Side-chain replacements in an antibody against acyl carrier protein

The starting design was an antibody Fv set against a largely helical face of acyl carrier protein from Bradyrhizobium. Every structure and outcome here was computed, and no binding was measured.

Target: MTTTRDRVEQYVLDYFHRQWPSATDGTSLADDLGLDAYDIYDIGRHLRGWRGASYTPSEFAACAKVKDIVTLIFQKVHVAEG

Starting design: VH: EVQLVQSGAEVKKPGASVKVSCKASGYDITKYKMYWVRQAPGQGLEWIGEIYLFRNRINFNEKFKSRATLTVDTSTSTAYLELSSLRSEDTAVYYCARGPRLAYWGQGTLVTVSS VL: DIQMTQSPSSLSASVGDRVTITCKASQNIINLLAWFQQKPGKAPKGLIYSISNLESGVPSRFSGSGSGTDFTLTISSLQPEDFATYYCQQKGRYSLTFGQGTKVEIK

The two are predicted to dock like this:
Amino acid sequence: MTTTRDRVEQYVLDYFHRQWPSATDGTSLADDLGLDAYDIYDIGRHLRGWRGASYTPSEFAACAKVKDIVTLIFQKVHVAEG
Amino acid sequence: EVQLVQSGAEVKKPGASVKVSCKASGYDITKYKMYWVRQAPGQGLEWIGEIYLFRNRINFNEKFKSRATLTVDTSTSTAYLELSSLRSEDTAVYYCARGPRLAYWGQGTLVTVSS
Amino acid sequence: DIQMTQSPSSLSASVGDRVTITCKASQNIINLLAWFQQKPGKAPKGLIYSISNLESGVPSRFSGSGSGTDFTLTISSLQPEDFATYYCQQKGRYSLTFGQGTKVEIK
């Protein structure tokens, strides 16, 4: 059984694995990958396949690890089954 | 241990080019941005540009864009700044520095441009 | 393009003084604002990143604050090793800008 968050996580990890095959949700964006907030914003723009996401560079500046990107995208595209 | 070791001082005539090297050790040179910053005698810091080979990105300060070239030789783990059409105001110490927060700096390379 | 203007350009202070340096951006910036210390003949050294976070090994007498266009570096009790030139630095999407520097000298 796969939750929406699980699907967002896999989508994000699939993107990172194109360039960093050993990346995990615990991978540090700055320390392990050398990314700044604008790098992360550009990555988020490429991850726009989860439609309706609207985020700013400031929101991505708060991300420290891959899992924080997952959380941010999930929060922006989270579906309340209503 | 991360180290950035730069080539030695250069003396150039106006109109010439200079190529400053920055040899990286202690990490994979392709994983992090390399910044180039200069400082004229008695002056402040001025960003020239940055190269991030892993992401195929090069950005320049517009002031230098037409005259500066940034490259990386991965086989020798060495980054290069080439600056052409040199003028006397290009006299400066040239630094390489590693991202993301410019935490590691080379020792600097003095380039003197004089007739 | 974004200009970073530091104030003052220089100051004289005594050991133990509280020192405040300001940095003003020509337009609103995101919070990628850093402070560097540079001593004569040496490469700059990072002090603070993302406005208020101390780099590893930096003494707690250094602190940073600000938002939008106005940012401050504070040294709560100046020590002999703190006499240096200080630069603020802003990182944009395609650019990086330093302030012109503030020289802190012994009174």

Numbering runs sequentially along each chain. Antibody residues are marked VH or VL, and unmarked residues belong to the target.

In CDR-H1, VH Y32 hydrogen-bonded to the backbone of D31, and VH K33 formed salt bridges with D36 and D39. In CDR-H2, VH Y52 lay against L35, VH F54 covered Q19 and W20, and VH R57 paired with D39. VH P100 of CDR-H3 rested on A30, while VL I30, VL L32 and VL R93 gathered around Y38. Each round modified the incumbent, the best design so far, and was judged against it.

Round 1 made the replacement VH R57P, for which we'd expect weaker binding than the incumbent's. The arginine had formed a salt bridge with D39, and the variant could not be placed reliably on the target. Proline removes the charge but also constrains the backbone, so it may have distorted CDR-H2.

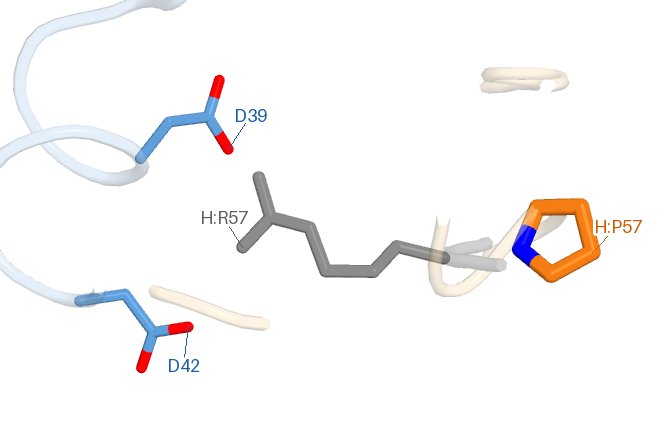
VH R57P near target D39 and D42, with the old side chain gray, the new one orange and target residues blue. The close-ups each come from a single predicted structure, whose polar contacts are dashed; the discussion ignores those that don't recur across predictions.

In round 2, VH Y52W pushed predicted binding upward. Tyrosine had hydrogen-bonded to the backbone of L33 and leaned on L35. Tryptophan gave up that bond but spread across L35 and D39, suggesting that a broad ring was worth more here than a hydroxyl. This variant became the incumbent.

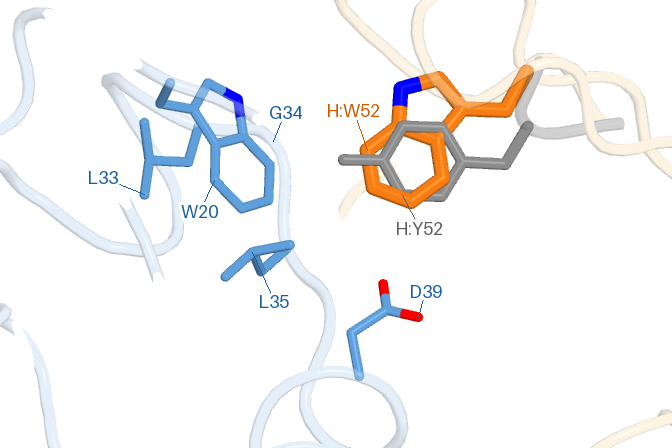
VH Y52W with target W20, L33, G34, L35 and D39.

Round 3 combined VH R55L, VL L32F and VL G92D, and the antibody was predicted to bind worse. Leucine at VH 55 still touched Q19 but could not supply arginine's hydrogen bond. The phenylalanine added A61 to its contacts with A37, Y38 and Y41, the aspartate only grazed Y38, and VL I30 came away from Y38. No single replacement could be blamed, and the set was dropped.

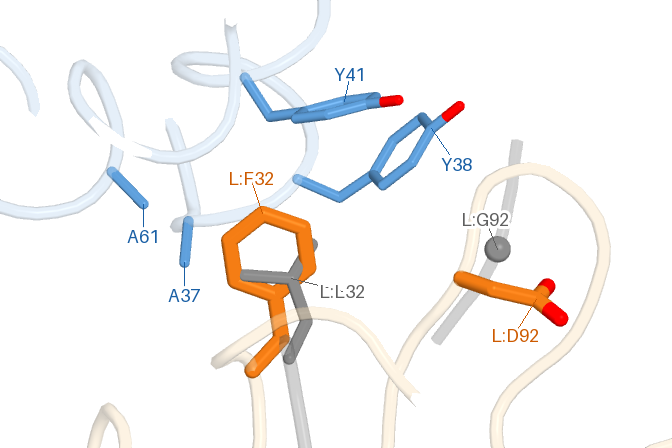
VL L32F and VL G92D with target A37, Y38, Y41 and A61.

Round 4 tried VL G92A, which, per the model, probably did not alter affinity. Glycine and alanine alike merely brushed Y38, so the added methyl apparently had little to do. The incumbent stayed.

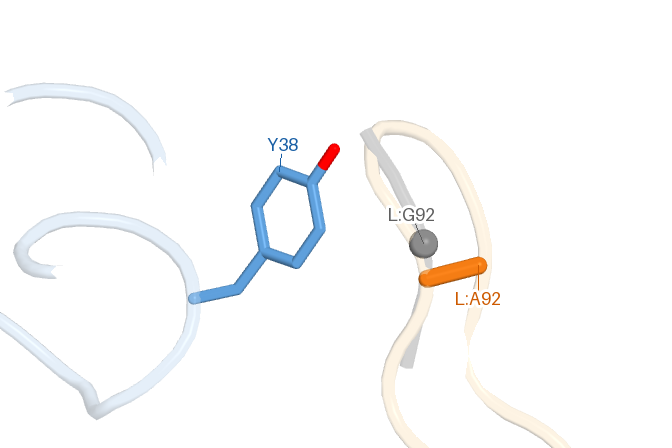
VL G92A beside target Y38.

For round 5's variant, VH W52Q with VL L32V, we'd expect weaker binding. Glutamine hardly reached L35 and D39, and valine kept A37 but lost Y38 and Y41. VH R55 took over the salt bridge to D39 from VH R57. Both replacements shrank the packing surface, a plausible reason for the decline, and neither was kept.

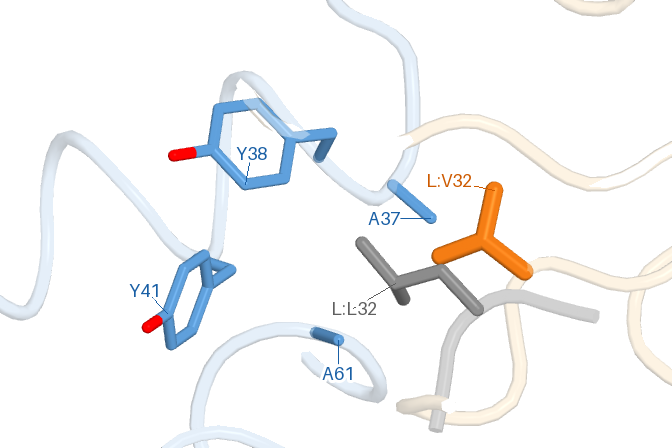
VL L32V with target A37, Y38, Y41 and A61.

In round 6, VH R57H, VL I30L and VL R93F together drove predicted binding sharply downward. The original residues had provided a salt bridge to D39 and packing around Y38 and Y41. The variant had no trustworthy pose, so contacts could not explain the result, and it was discarded.

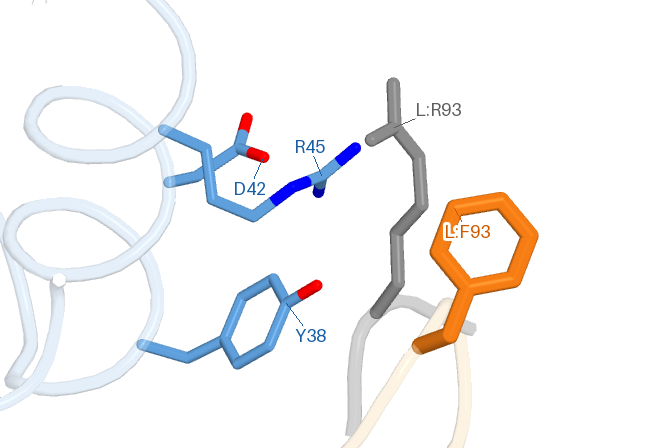
VL R93F with target Y38, D42 and R45, the variant laid onto the earlier design's pose.

With VH P100R in round 7, the antibody was expected to bind worse. Proline had fitted against A30 and D36, whereas arginine held only A30. The pose shifted, breaking the hydrogen bonds from VH Y32 to D31 and from VH Y35 to D36. Even among acidic residues, compact shape seemed to matter more here than positive charge. Proline stayed.

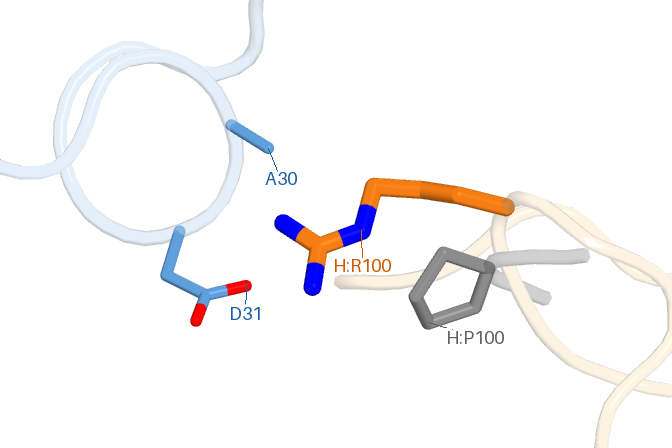
VH P100R with target A30 and D31, the old binder laid onto the new pose.

Round 8 brought VH Y32A, VL N31S and VL G92N, which the model suggested lowered affinity greatly. Alanine lost tyrosine's hydrogen bond to the D31 backbone and most of its contact with G34. VL positions 31 and 92 only skimmed S58 and Y38, respectively, before and after. That made the tyrosine the likeliest cause, though it was not isolated. The set was dropped.

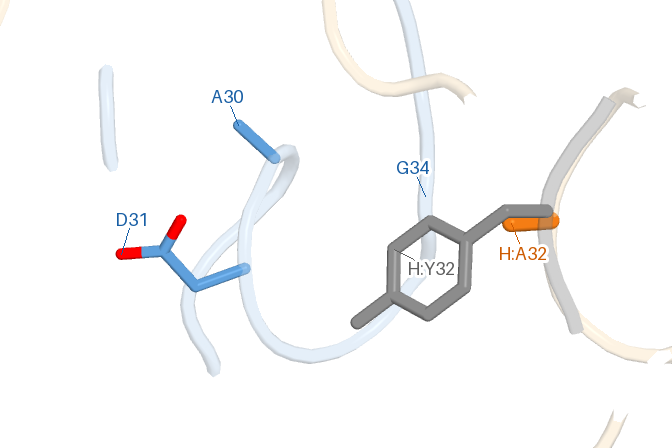
VH Y32A with target A30, D31 and G34.

Round 9 tested VH Y32I alone, and here we'd expect weaker binding than the incumbent's. Isoleucine still rested on G34 but could not hydrogen-bond to D31. VH P100 also left D36, and VH E50 came close to that like-charged residue. Hydrophobic bulk apparently could not stand in for a ring with a hydroxyl, so tyrosine stayed.

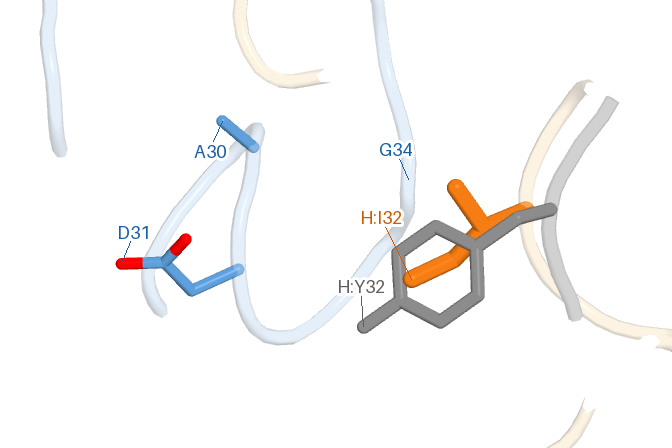
VH Y32I with target A30, D31 and G34.

In round 10, VH R57F left predicted binding essentially where it was. The salt bridge to D39 vanished and phenylalanine found no lasting partner, while VH P100 gained contact with G34. The bridge therefore looked dispensable, and the earlier proline result more likely reflected backbone strain. The incumbent was unchanged.

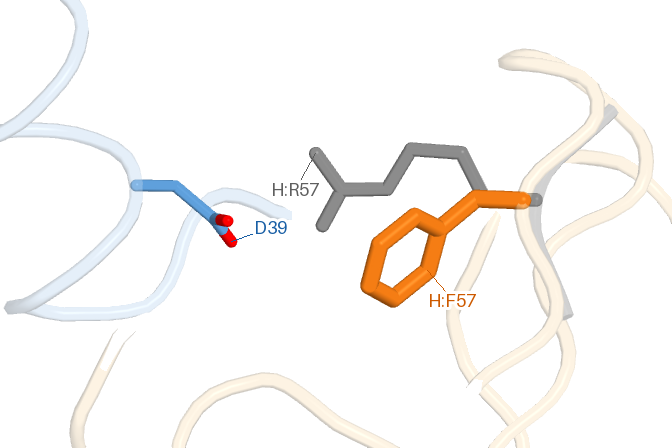
VH R57F near target D39.

Round 11 paired VH K33R with VH F54Y, and the antibody was predicted to bind better. Arginine preserved lysine's salt bridges to D36 and D39. Where phenylalanine had rested on W20, tyrosine covered Q19 as well and hydrogen-bonded with it, with backbone atoms on both sides taking part. These bonds offered the more visible explanation, but either replacement could have contributed. Both were carried forward.

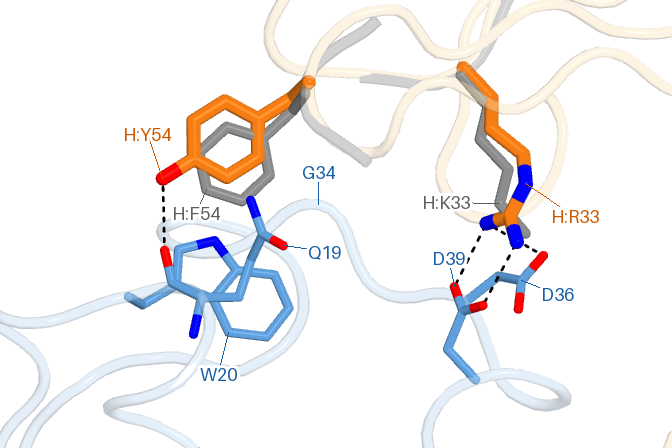
VH F54Y and VH K33R with target Q19, W20, G34, D36 and D39.

Round 12 introduced VH K31G, VH P100L and VL I30V, which, per the model, probably cut affinity severely. Glycine lost a faint touch on L33 and G34, leucine retained A30 and D36, and valine kept Y38 without Y41. Elsewhere, VH Y32 lost its hold on D31 and G34, and VH W52 left D39. New contacts, including a salt bridge from VH R101 to D31, apparently did not compensate. As in round 7, replacing the proline coincided with dislodging VH Y32. The set was rejected.

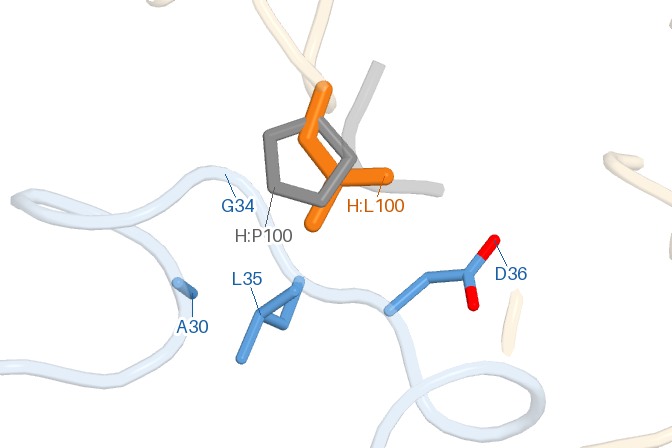
VH P100L with target A30, G34, L35 and D36.

For round 13's VH R55I, we'd expect weaker binding. Arginine had hydrogen-bonded to Q19 and lain along Q19 and W20, while isoleucine kept only the packing on Q19. Together with the leucine of round 3, this suggested a need for length and a polar tip. Arginine stayed.

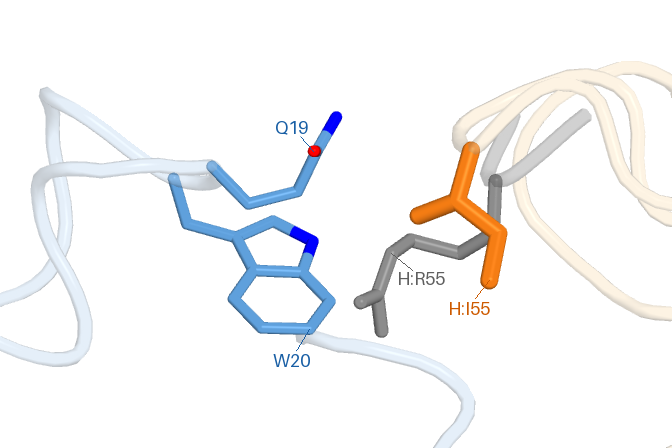
VH R55I with target Q19 and W20.

In round 14, VL L32F on its own pushed predicted binding upward. Leucine in this incumbent touched A37 and Y38, and phenylalanine extended to Y41 and A61. A flat ring seemed well suited to this patch of tyrosines and alanines, implying that its companions in round 3 had masked a benefit. It joined the incumbent.

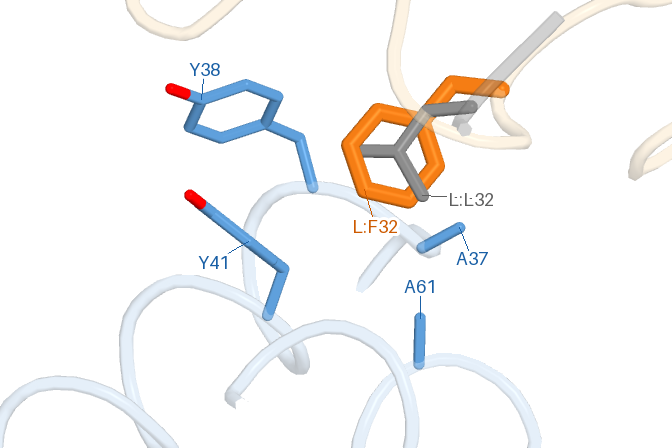
VL L32F with target A37, Y38, Y41 and A61.

With VH K31R, VH R57I and VL G92A in round 15, the antibody was expected to bind better. The new arginine brushed W20 as well as L33, isoleucine gave up a now marginal contact with D39, and alanine still only grazed Y38. VH R55 regained a hydrogen bond to Q19, while VH W52 left L35. These small shifts did not clearly explain the gain. All three replacements were carried forward.

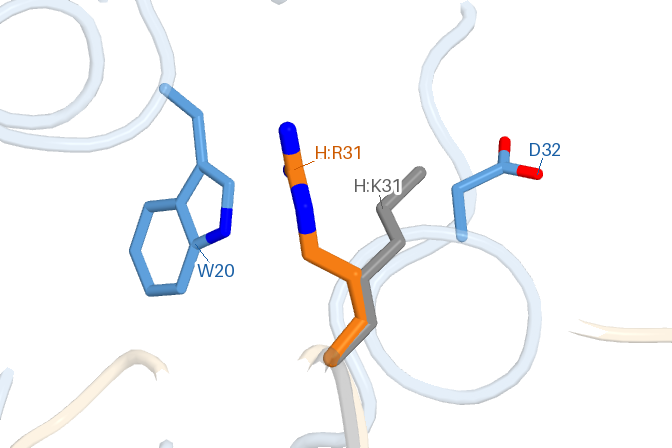
VH K31R with target W20 and D32.

Round 16 made VH R33K, VH Y54G and VL F32I, which the model suggested lowered affinity greatly. Lysine kept the salt bridges, and isoleucine still met A37, Y38 and Y41. Glycine, however, lost the hydrogen bonds to Q19 and the packing on W20. Among other rearrangements, VH R55 lost its bond to Q19 and VL K91 its salt bridge to D36. The missing tyrosine was the leading suspect, though not tested alone, and the set was dropped.

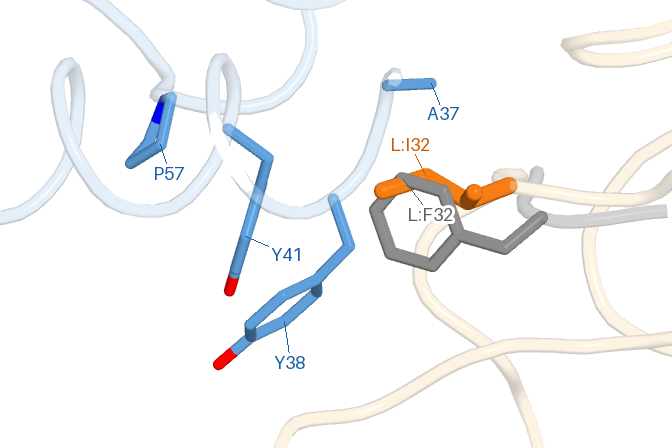
VL F32I with target A37, Y38, Y41 and P57.

For round 17's VH Y54Q with VH R55D, we'd expect much weaker binding. Both original residues had gripped Q19 and W20, and the variant yielded no dependable pose. Removing the ring while bringing negative charge toward an acidic face may have been responsible. Neither replacement was kept.

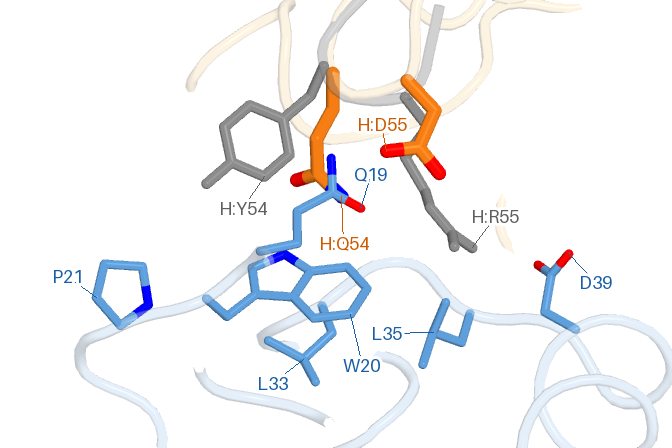
VH R55D and VH Y54Q with target Q19, W20, P21, L33, L35 and D39, the variant laid onto the earlier design's pose.

In round 18, VL I30T moved predicted binding neither up nor down. Isoleucine had by now settled against P57, which threonine scarcely reached. VH W52 regained L35 as VH P100 lost it. The P57 contact appeared to contribute little, and the incumbent stayed.

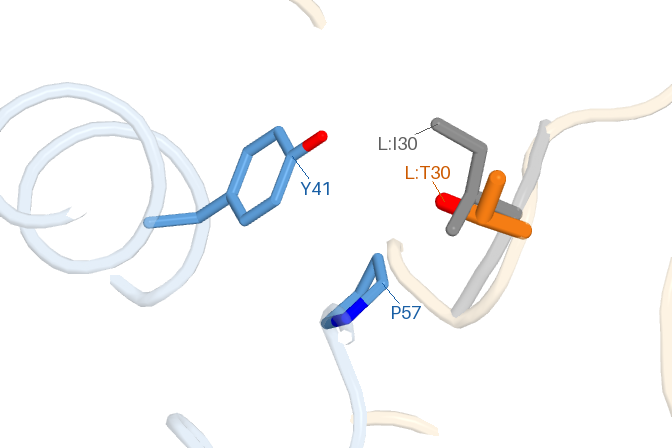
VL I30T with target Y41 and P57.

The best design overall was that of round 15, carrying VH K31R, K33R, Y52W, F54Y and R57I, plus VL L32F and G92A. Its interface was modelled with confidence, and it was predicted to bind far better than the start.

Final design: VH: EVQLVQSGAEVKKPGASVKVSCKASGYDITRYRMYWVRQAPGQGLEWIGEIWLYRNIINFNEKFKSRATLTVDTSTSTAYLELSSLRSEDTAVYYCARGPRLAYWGQGTLVTVSS VL: DIQMTQSPSSLSASVGDRVTITCKASQNIINFLAWFQQKPGKAPKGLIYSISNLESGVPSRFSGSGSGTDFTLTISSLQPEDFATYYCQQKARYSLTFGQGTKVEIK

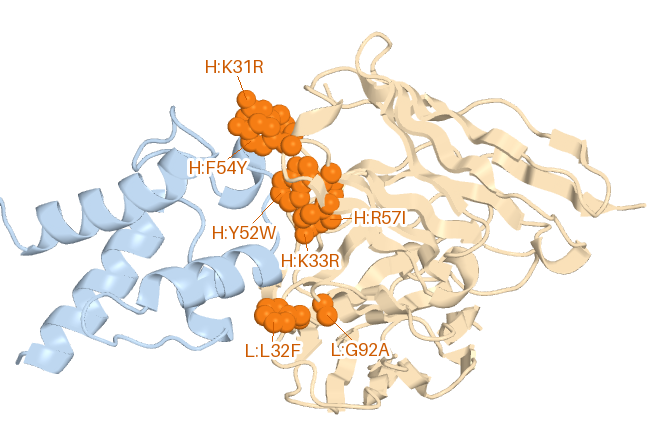
The whole final complex, with the target pale blue, the binder pale orange and side chains that differ from the start as orange spheres.

Taken together, the predictions favored aromatic side chains around a positively charged center. Tyrosine at VH 32 anchored the D31 backbone, tryptophan at VH 52 covered the loop around G34 and L35, and phenylalanine at VL 32 lay across A37, Y38 and Y41. At Q19 and W20, the preferred pair was VH Y54 and VH R55, combining packing with hydrogen bonds. Salt bridges ran from VH R33 to D36 and D39, from VL K91 to D36 and from VL R93 to D42, though their separate worth was not tested. A compact proline suited VH 100.

The predictions argued against shrinking those aromatics, putting a long side chain at VH 100, placing aliphatic or acidic residues at VH 55, or introducing proline at VH 57. They left more freedom at the margins, tolerating phenylalanine or isoleucine at VH 57, threonine at VL 30 and alanine at VL 92.